# A nanobody against a DUF1659 protein: reading an interface one swap at a time

The target is a DUF1659 domain-containing protein from Clostridium, possibly only one domain of it; DUF marks a domain of unknown function. The binder is a nanobody of 124 residues, a single antibody domain that reaches its target mainly through three loops, CDR1 to CDR3. No one has measured binding here: the structures and the effects of every swap alike come from a structure prediction model.

Target sequence: MEITTLTKKSLVLKYEVYNPEEDKNIPTSQKFSNIKTNASDEALKNVGEKLAVLINSTGVFIKKEENYIFD

Starting binder sequence: QVQLVESGGGLVQAGGSLTLSCVASGRTSSIYSMGWFRQAPGKEREFVAAINWSGGSTNYADSVKGRFTISRDDAKNTVYLQMNSLKPEETAVYYCAAIARISDDDPDDGALYWGQGTQVTVSS

In silico complex, binder last:
């Protein structure tokens, strides 16, 4: 049985940014790590949606990242 | 690390116009997007408009497109929301929001900041 402690919770938004020099959409990600470790998934999703519209990107995927350390 | 202060709210008749301002202070060079949300009593905070620092691209909620314009003045660290043809249902507290880098050491990590809000009341 592993014993772990959650040390960090982050949102990661994955999207594409148009690069006019390459005439291509380039995969991009943006991390937001200033998040309480006890935040609910519903609260995280709501924050992620506000971030997505502020970024003004299409096809945004909202992901949760959790980091653990063995005790 | 970033403070946002809204101004320009007030009472206006339906069909009228109003300009909101949001002044950023603190680590303003770390900001890469700003925008506006609004919250009417008993409702959830909803998106209104945003402007990105890269390329100056803008995004608007469908309900305000064509009537509201977001713009920025980099020298003043200020974002404006010009609201024309206002409707009574647009009565709300309007909040400024910004996304900024948390630290220069990790440029890929950001945070969301909010202002205190400014009341807009549109009378019929």
């Amino acid at each position: 049985m592993e014993i772990t402690t959650l040390t960090k919770k982050s949102l990661v938004l994955k999207y594409e940014v148009y690069n006019p020099e390459e005439d291509k959409n380039i995969p991009t990600s943006q991390k937001f790590s200033n998040i309480k470790t006890n935040a609910s998934d519903e609260a995280l999703k709501n924050v992620g949606e506000k971030l997505a519209v502020l970024i003004n990107s299409t096809g945004v995927f909202i992901k949760k990242e959790e980091n653990y350390i063995f005790d | 690390q970033v403070q946002l202060v809204e101004s320009g709210g007030g009472l206006v008749q339906a069909g009228g116009s109003l300009t909101l301002s949001c002044v950023a202070s603190g680590r303003t060079s770390s900001i890469y997007s700003m925008g506006w949300f609004r919250q009417a009593p008993g409702k959830e905070r909803e998106f209104v408009a945003a402007i990105n620092w890269s390329g100056g691209s803008t995004n608007y909620a469908d309900s305000v497109k064509g009537r509201f314009t977001i713009s920025r003045d980099d020298a003043k660290n200020t974002v404006y929301l010009q609201m024309n043809s206002l409707k009574p249902e647009e009565t709300a507290v309007y909040y400024c929001a910004a996304i900024a880098r948390i630290s220069d050491d990790d440029p890929d990590d950001g945070a969301l900041y909010w202002g205190q809000g400014t009341q807009v009341t549109v009378s019929s």

Residues are numbered sequentially along each chain, not by an antibody scheme. The target's site combines a helix (K50, L51, V53, L54), strand residues (Y15 and S29 to F32) and loop residues (S33, I55, N56). It is thus a greasy helix face beside a more polar strand edge. In the starting design, CDR3 lies along the strand, with binder D108 and G110 pairing backbone to backbone with target K31. CDR1 and CDR2 cover the end of the helix and the loop after it. This design is the first parent.

## 1. I99G

I99, in CDR3, packs on target F32, L51 and L54, joining strand to helix. The swap removes its whole side chain.

Predicted change in binding for I99G: a large decrease, so the parent stays. The model finds no reliable placement for G99. The likely reason is the loss of a hydrophobic side chain from a hydrophobic spot.

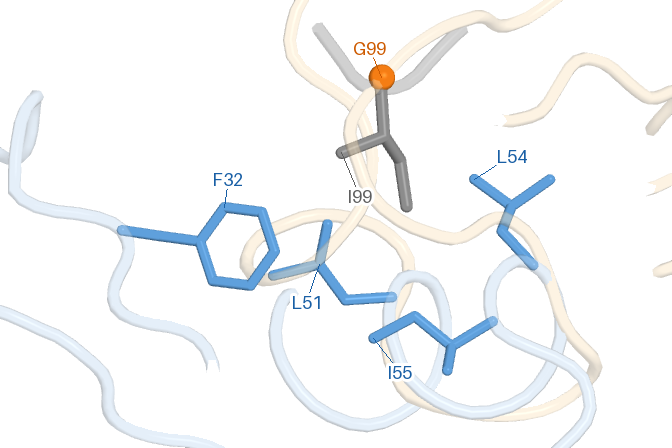
I99G laid onto the earlier design's pose, old side chain gray and target residues F32, L51, L54 and I55 blue; orange marks the new residue. In every panel, a dashed line is a polar contact in that particular model; the text counts only contacts that most of the models share.

## 2. L112D

L112, near the end of CDR3, packs on target L51. The swap puts a negative charge there.

What L112D produces, where the target is concerned, is much weaker predicted binding, and the parent is kept. D112 has no dependable pose. A charged group probably pays a penalty for sitting against leucine without a partner.

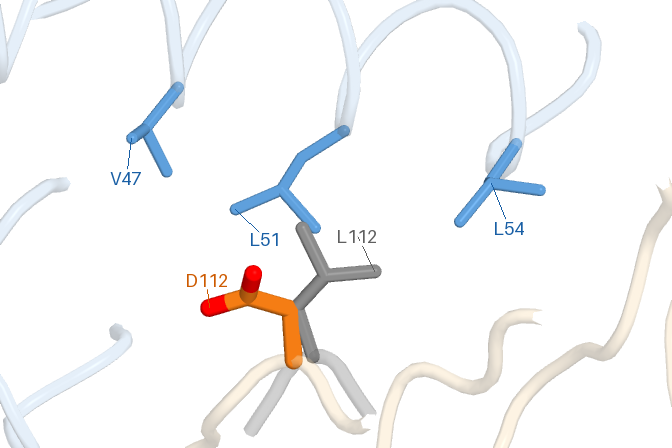
L112D beside target residues V47, L51 and L54.

## 3. G35S

G35, in CDR1, has no side chain and only grazes target L54. Serine adds a small polar one.

If G35S is introduced into the binder, binding to the target is predicted to weaken greatly; the parent is unchanged. S35 cannot be placed with confidence. Even a small side chain may crowd this tight spot, though the contacts do not prove it.

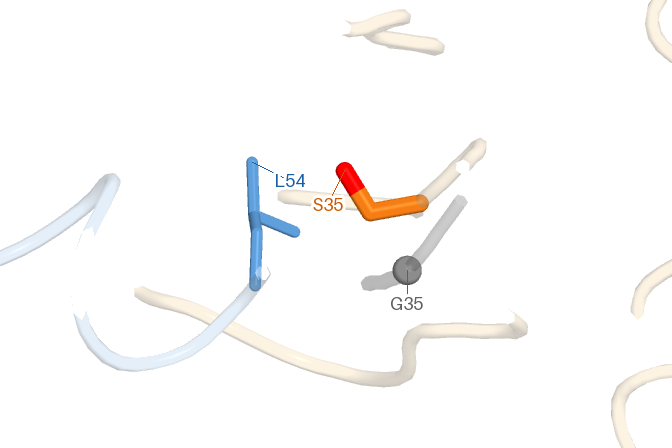
G35S beside target residue L54.

## 4. D109R

D109, in CDR3, hydrogen-bonds to target S33, including its backbone, and packs on it. The swap reverses the charge.

For binding to the target, D109R is predicted to be harmful, plainly but not drastically, and is not carried forward. R109 still hydrogen-bonds to S33 but now lies near target K8 and K31, so repulsion between like charges is the likely cost. Nearby, I99 trades L51 for I55, and P107 replaces D108 in a backbone hydrogen bond to Q30.

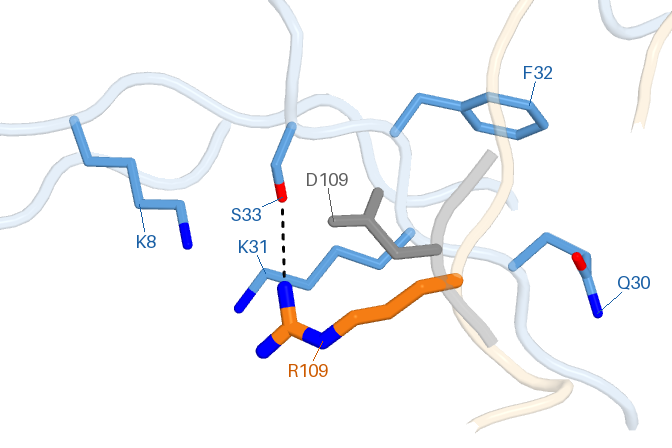
D109R beside target residues K8, Q30, K31, F32 and S33.

## 5. N52H + I99Y

N52, in CDR2, hydrogen-bonds to the backbone of target I55. I99 packs on F32, L51 and L54, as before. Both become larger rings with polar atoms.

N52H + I99Y likely makes the binder, relative to the parent, a much looser binder in the model's estimate; the parent remains. Neither new residue has a trustworthy pose. Tyrosine's hydroxyl may suit the greasy spot around I99 poorly, but the pair cannot be separated.

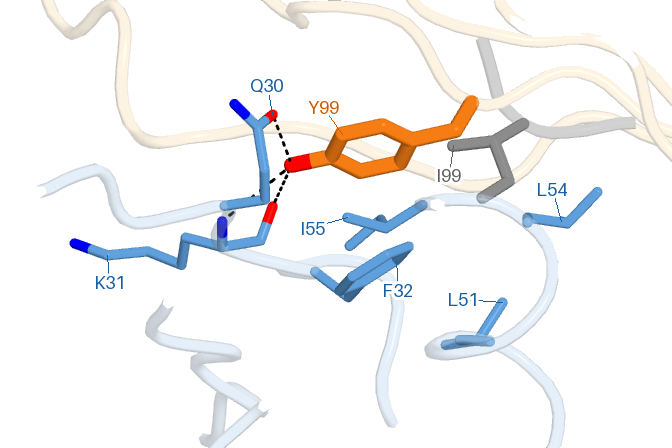
I99Y beside target residues Q30, K31, F32, L51, L54 and I55.

## 6. P107K

P107, in CDR3, just brushes target Q30. Lysine is longer, flexible and positively charged.

Predicted change in binding for P107K: essentially none, and the parent stays. K107 makes no lasting contact with the target. The swap probably matters little because the side chain points to little on either side of the change.

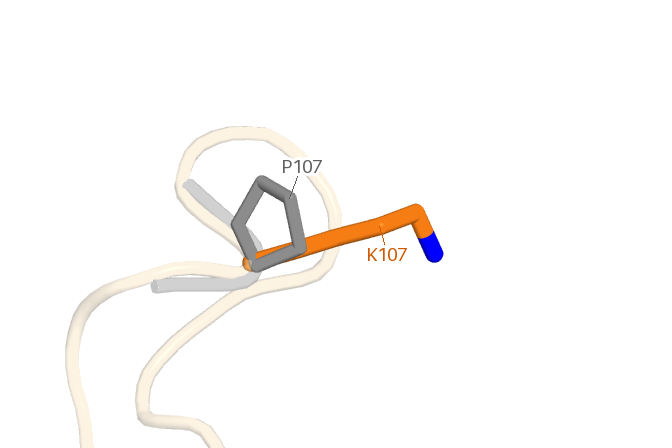
P107K, with no target residue close enough to be drawn.

## 7. N59Q + G110D

N59, in CDR2, hydrogen-bonds to the backbone of target V53 and packs on N56. G110 pairs with K31 through its backbone. The first swap lengthens a side chain; the second adds a charged one.

What N59Q + G110D produces, where the target is concerned, is much weaker predicted binding. The parent is retained. Neither residue is placed reliably. The longer amide may misplace its hydrogen bond, or the acid may sit badly beside F32; nothing here separates the two.

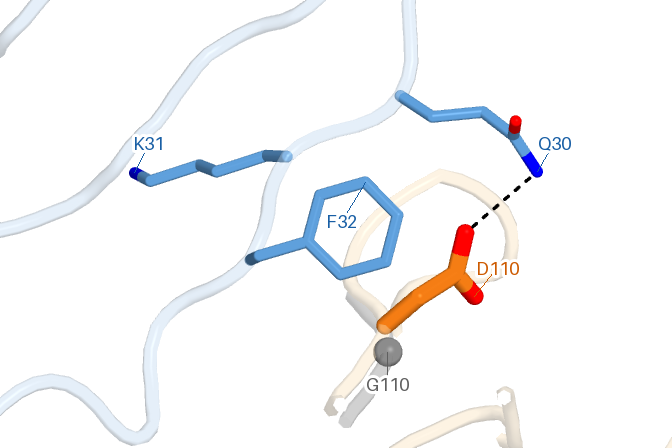
G110D beside target residues Q30, K31 and F32.

## 8. D108Y + G110V

D108 pairs with K31 through its backbone and makes a further backbone hydrogen bond to Q30. G110 also pairs with K31. Both gain uncharged bulk.

If D108Y + G110V is introduced into the binder, binding to the target is predicted to weaken greatly, leaving the parent in place. Y108 and V110 both lack a confident position. Backbone pairing does not directly require a particular side chain, so the contacts do not explain the loss.

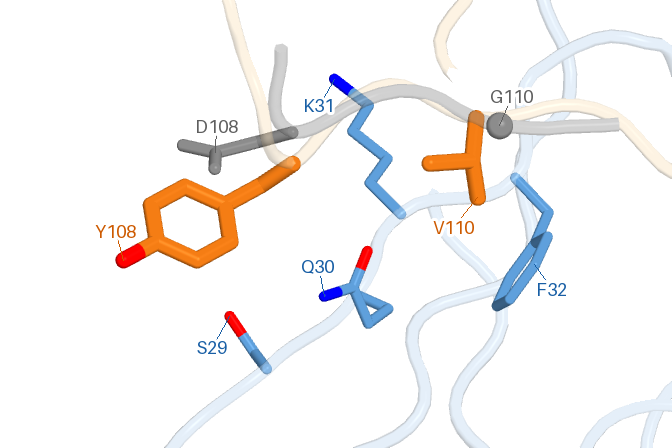
D108Y and G110V beside target residues S29, Q30, K31 and F32.

## 9. N52I + G110H

N52 hydrogen-bonds to the backbone of I55, and G110 pairs with K31. Here position 52 becomes hydrophobic and position 110 gains an aromatic ring.

For binding to the target, N52I + G110H is predicted to be strongly beneficial, and this variant becomes the parent. I52 packs on I55 and N56. H110 packs on Q30 and F32 while keeping the backbone pairing with K31. Binder Y32 moves from Q30 to I55, and D108 exchanges its bond to Q30 for one to S29. Added nonpolar and aromatic contact is the likely gain, but the two swaps' shares are unknown.

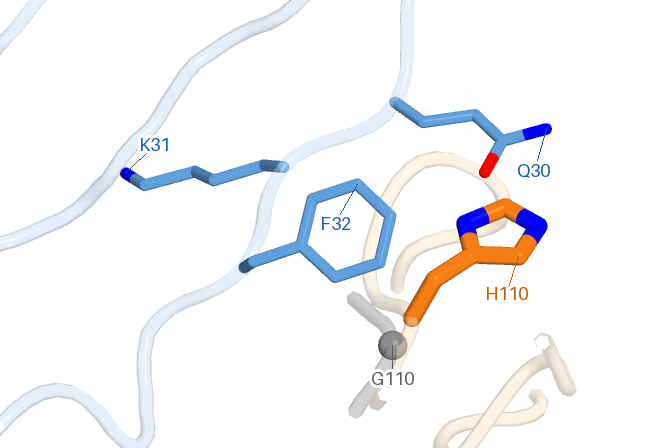
G110H beside target residues Q30, K31 and F32.

## 10. I99W + A111V

In the new parent, I99 still packs on F32, L51 and L54, while A111 only skims F32 and N34. Both side chains grow.

I99W + A111V likely makes the binder, relative to the parent, a much looser binder, as modelled; it is dropped. W99 keeps all three contacts and adds packing and a hydrogen bond to Q30, and V111 packs on N34. Yet Y32 leaves I55 for Q30, D108 loses S29, and H110 loses F32. The added bulk may push these neighbors aside.

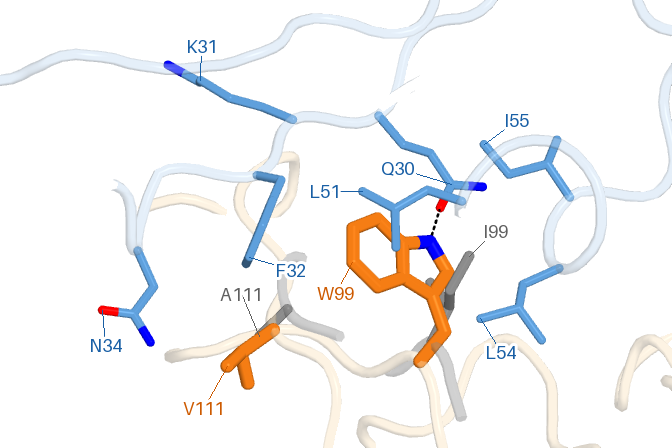
I99W and A111V beside target residues Q30, K31, F32, N34, L51, L54 and I55.

## 11. I52F

I52 packs on target I55 and N56. Phenylalanine stays hydrophobic but is larger and aromatic.

Predicted change in binding for I52F: a plain increase, making this variant the parent. F52 keeps both contacts and reaches L54, while Y32 gains a hydrogen bond to the backbone of N56. A50, T58 and N59 lose contacts with L54, N56 and V53 respectively. The broader hydrophobic surface probably outweighs those losses.

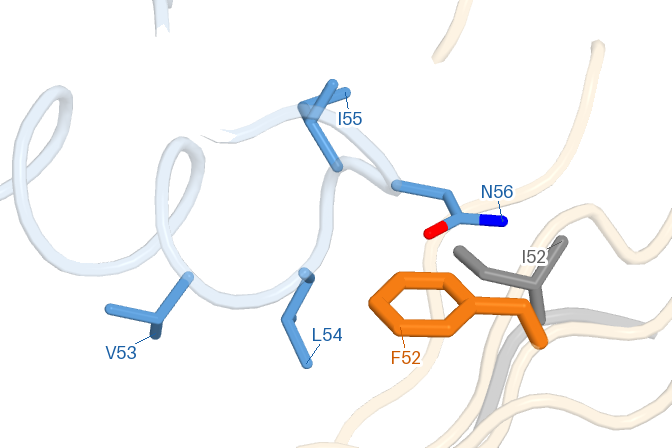
I52F beside target residues V53, L54, I55 and N56.

## 12. G35M + D108G

G35 lies close to L54. D108 hydrogen-bonds to S29 and pairs with K31 through its backbone. One swap adds a long side chain; the other removes an acidic one.

What G35M + D108G produces, where the target is concerned, is much weaker predicted binding, so the parent holds. Neither residue settles into a credible pose. Crowding at 35 and the loss of the aspartate side chain are both plausible causes, not separable here.

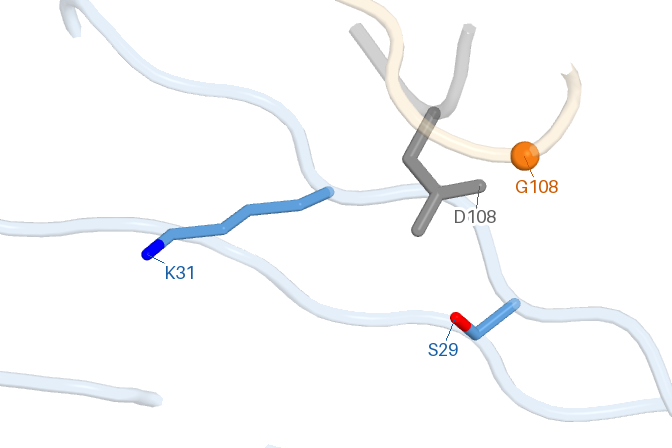
D108G beside target residues S29 and K31.

## 13. G35L

G35 is replaced alone, this time by a branched hydrophobic residue beside L54.

If G35L is introduced into the binder, binding to the target is predicted to weaken greatly, and the parent is unaltered. L35 has no reliable placement. Although leucine should suit a greasy neighbor, size probably counts against it, as it may for serine.

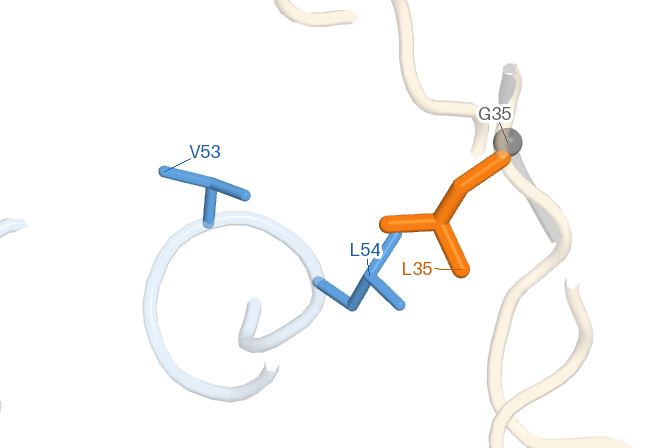
G35L laid onto the earlier design's pose, beside target residues V53 and L54.

## 14. I99V + L112P

I99 packs on F32, L51 and L54; L112 packs on L51. Valine is slightly smaller than isoleucine, and proline is more rigid than leucine.

For binding to the target, I99V + L112P is predicted to be harmful, to a plain degree, and the parent stays. V99 loses L51, while P112 keeps it and adds F32. Framework W114 also lets go of K50. Reduced packing on the helix is a likely cause, shared between the swaps.

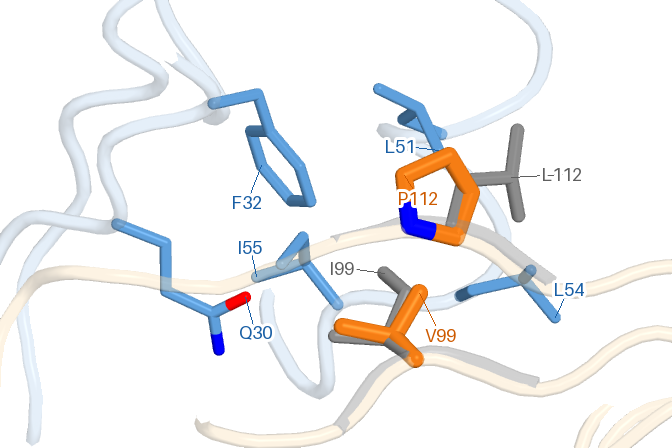
I99V and L112P beside target residues Q30, F32, L51, L54 and I55.

## 15. S54L

S54, in CDR2, has only a marginal contact with target N56. Leucine is larger and hydrophobic.

S54L likely makes the binder, relative to the parent, neither tighter nor looser by prediction, and it is not adopted. L54 of the binder finds no stable contact, so its extra surface probably has nothing to pack against.

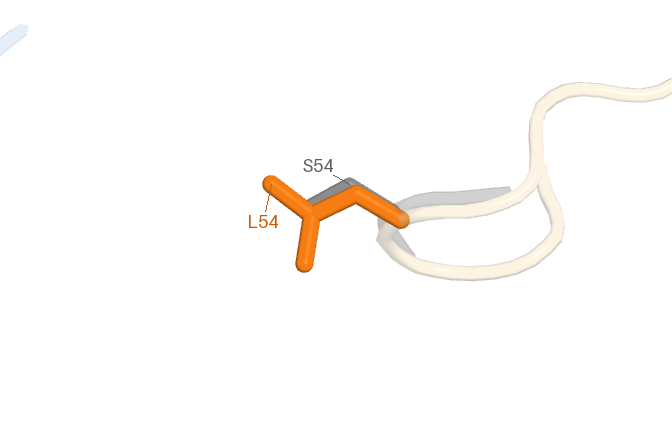
S54L, with no target residue close enough to be drawn.

## 16. Y32R

Y32, in CDR1, packs on I55 and hydrogen-bonds to the backbone of N56. Arginine replaces the aromatic ring with a flexible, charged chain.

Predicted change in binding for Y32R: a large decrease, and the parent stands. R32 has only a faint contact with Q30. Elsewhere, D106 forms a salt bridge with K31 and D109 hydrogen-bonds to S33, but these gains evidently do not compensate in the model. Losing the aromatic packing on I55 is the likely reason.

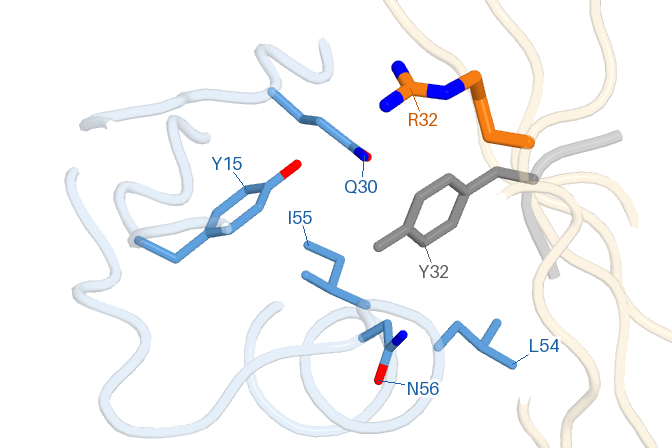
Y32R beside target residues Y15, Q30, L54, I55 and N56.

## The final design

The best design is the parent from variant 11, which carries N52F and G110H relative to the start. It is predicted to bind far better than the starting design.

Final binder sequence: QVQLVESGGGLVQAGGSLTLSCVASGRTSSIYSMGWFRQAPGKEREFVAAIFWSGGSTNYADSVKGRFTISRDDAKNTVYLQMNSLKPEETAVYYCAAIARISDDDPDDHALYWGQGTQVTVSS

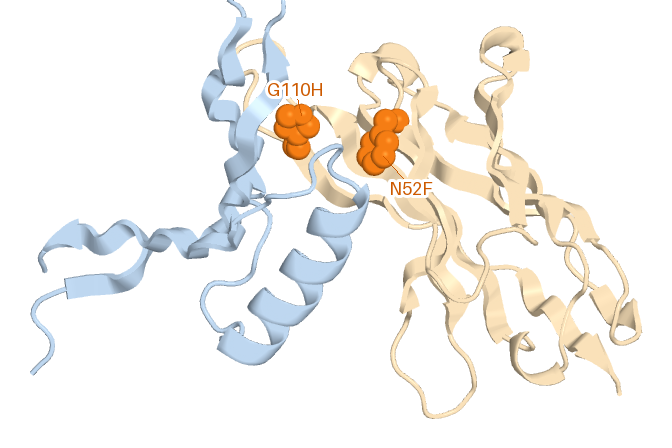
The whole final complex, target pale blue and binder pale orange, with the changed side chains as orange spheres.

## What this target wants from a binder

The predictions favor a hydrophobic core against the helix. Position 99 wants isoleucine: glycine alone fails, and tyrosine, tryptophan and valine all appear in losing pairs. Position 112 favors leucine; aspartate is predicted to be very harmful, while proline's own effect is unresolved.

Around I55 and N56, the predictions favor a large hydrophobic side chain at 52, with phenylalanine ahead of isoleucine, and tyrosine rather than arginine at 32. Position 35 is best left as glycine, since serine and leucine each fail alone and methionine fails in a pair.

Along the strand, backbone pairing with K31 is worth preserving. Histidine at 110 accompanies the largest predicted gain, though its share is not isolated; aspartate and valine there appear only in losing pairs. Aspartate at 108 looks worth keeping, with similar doubt. At 109, avoid a positive charge near K8 and K31. Positions 54 and 107 offer little leverage in the swaps seen here.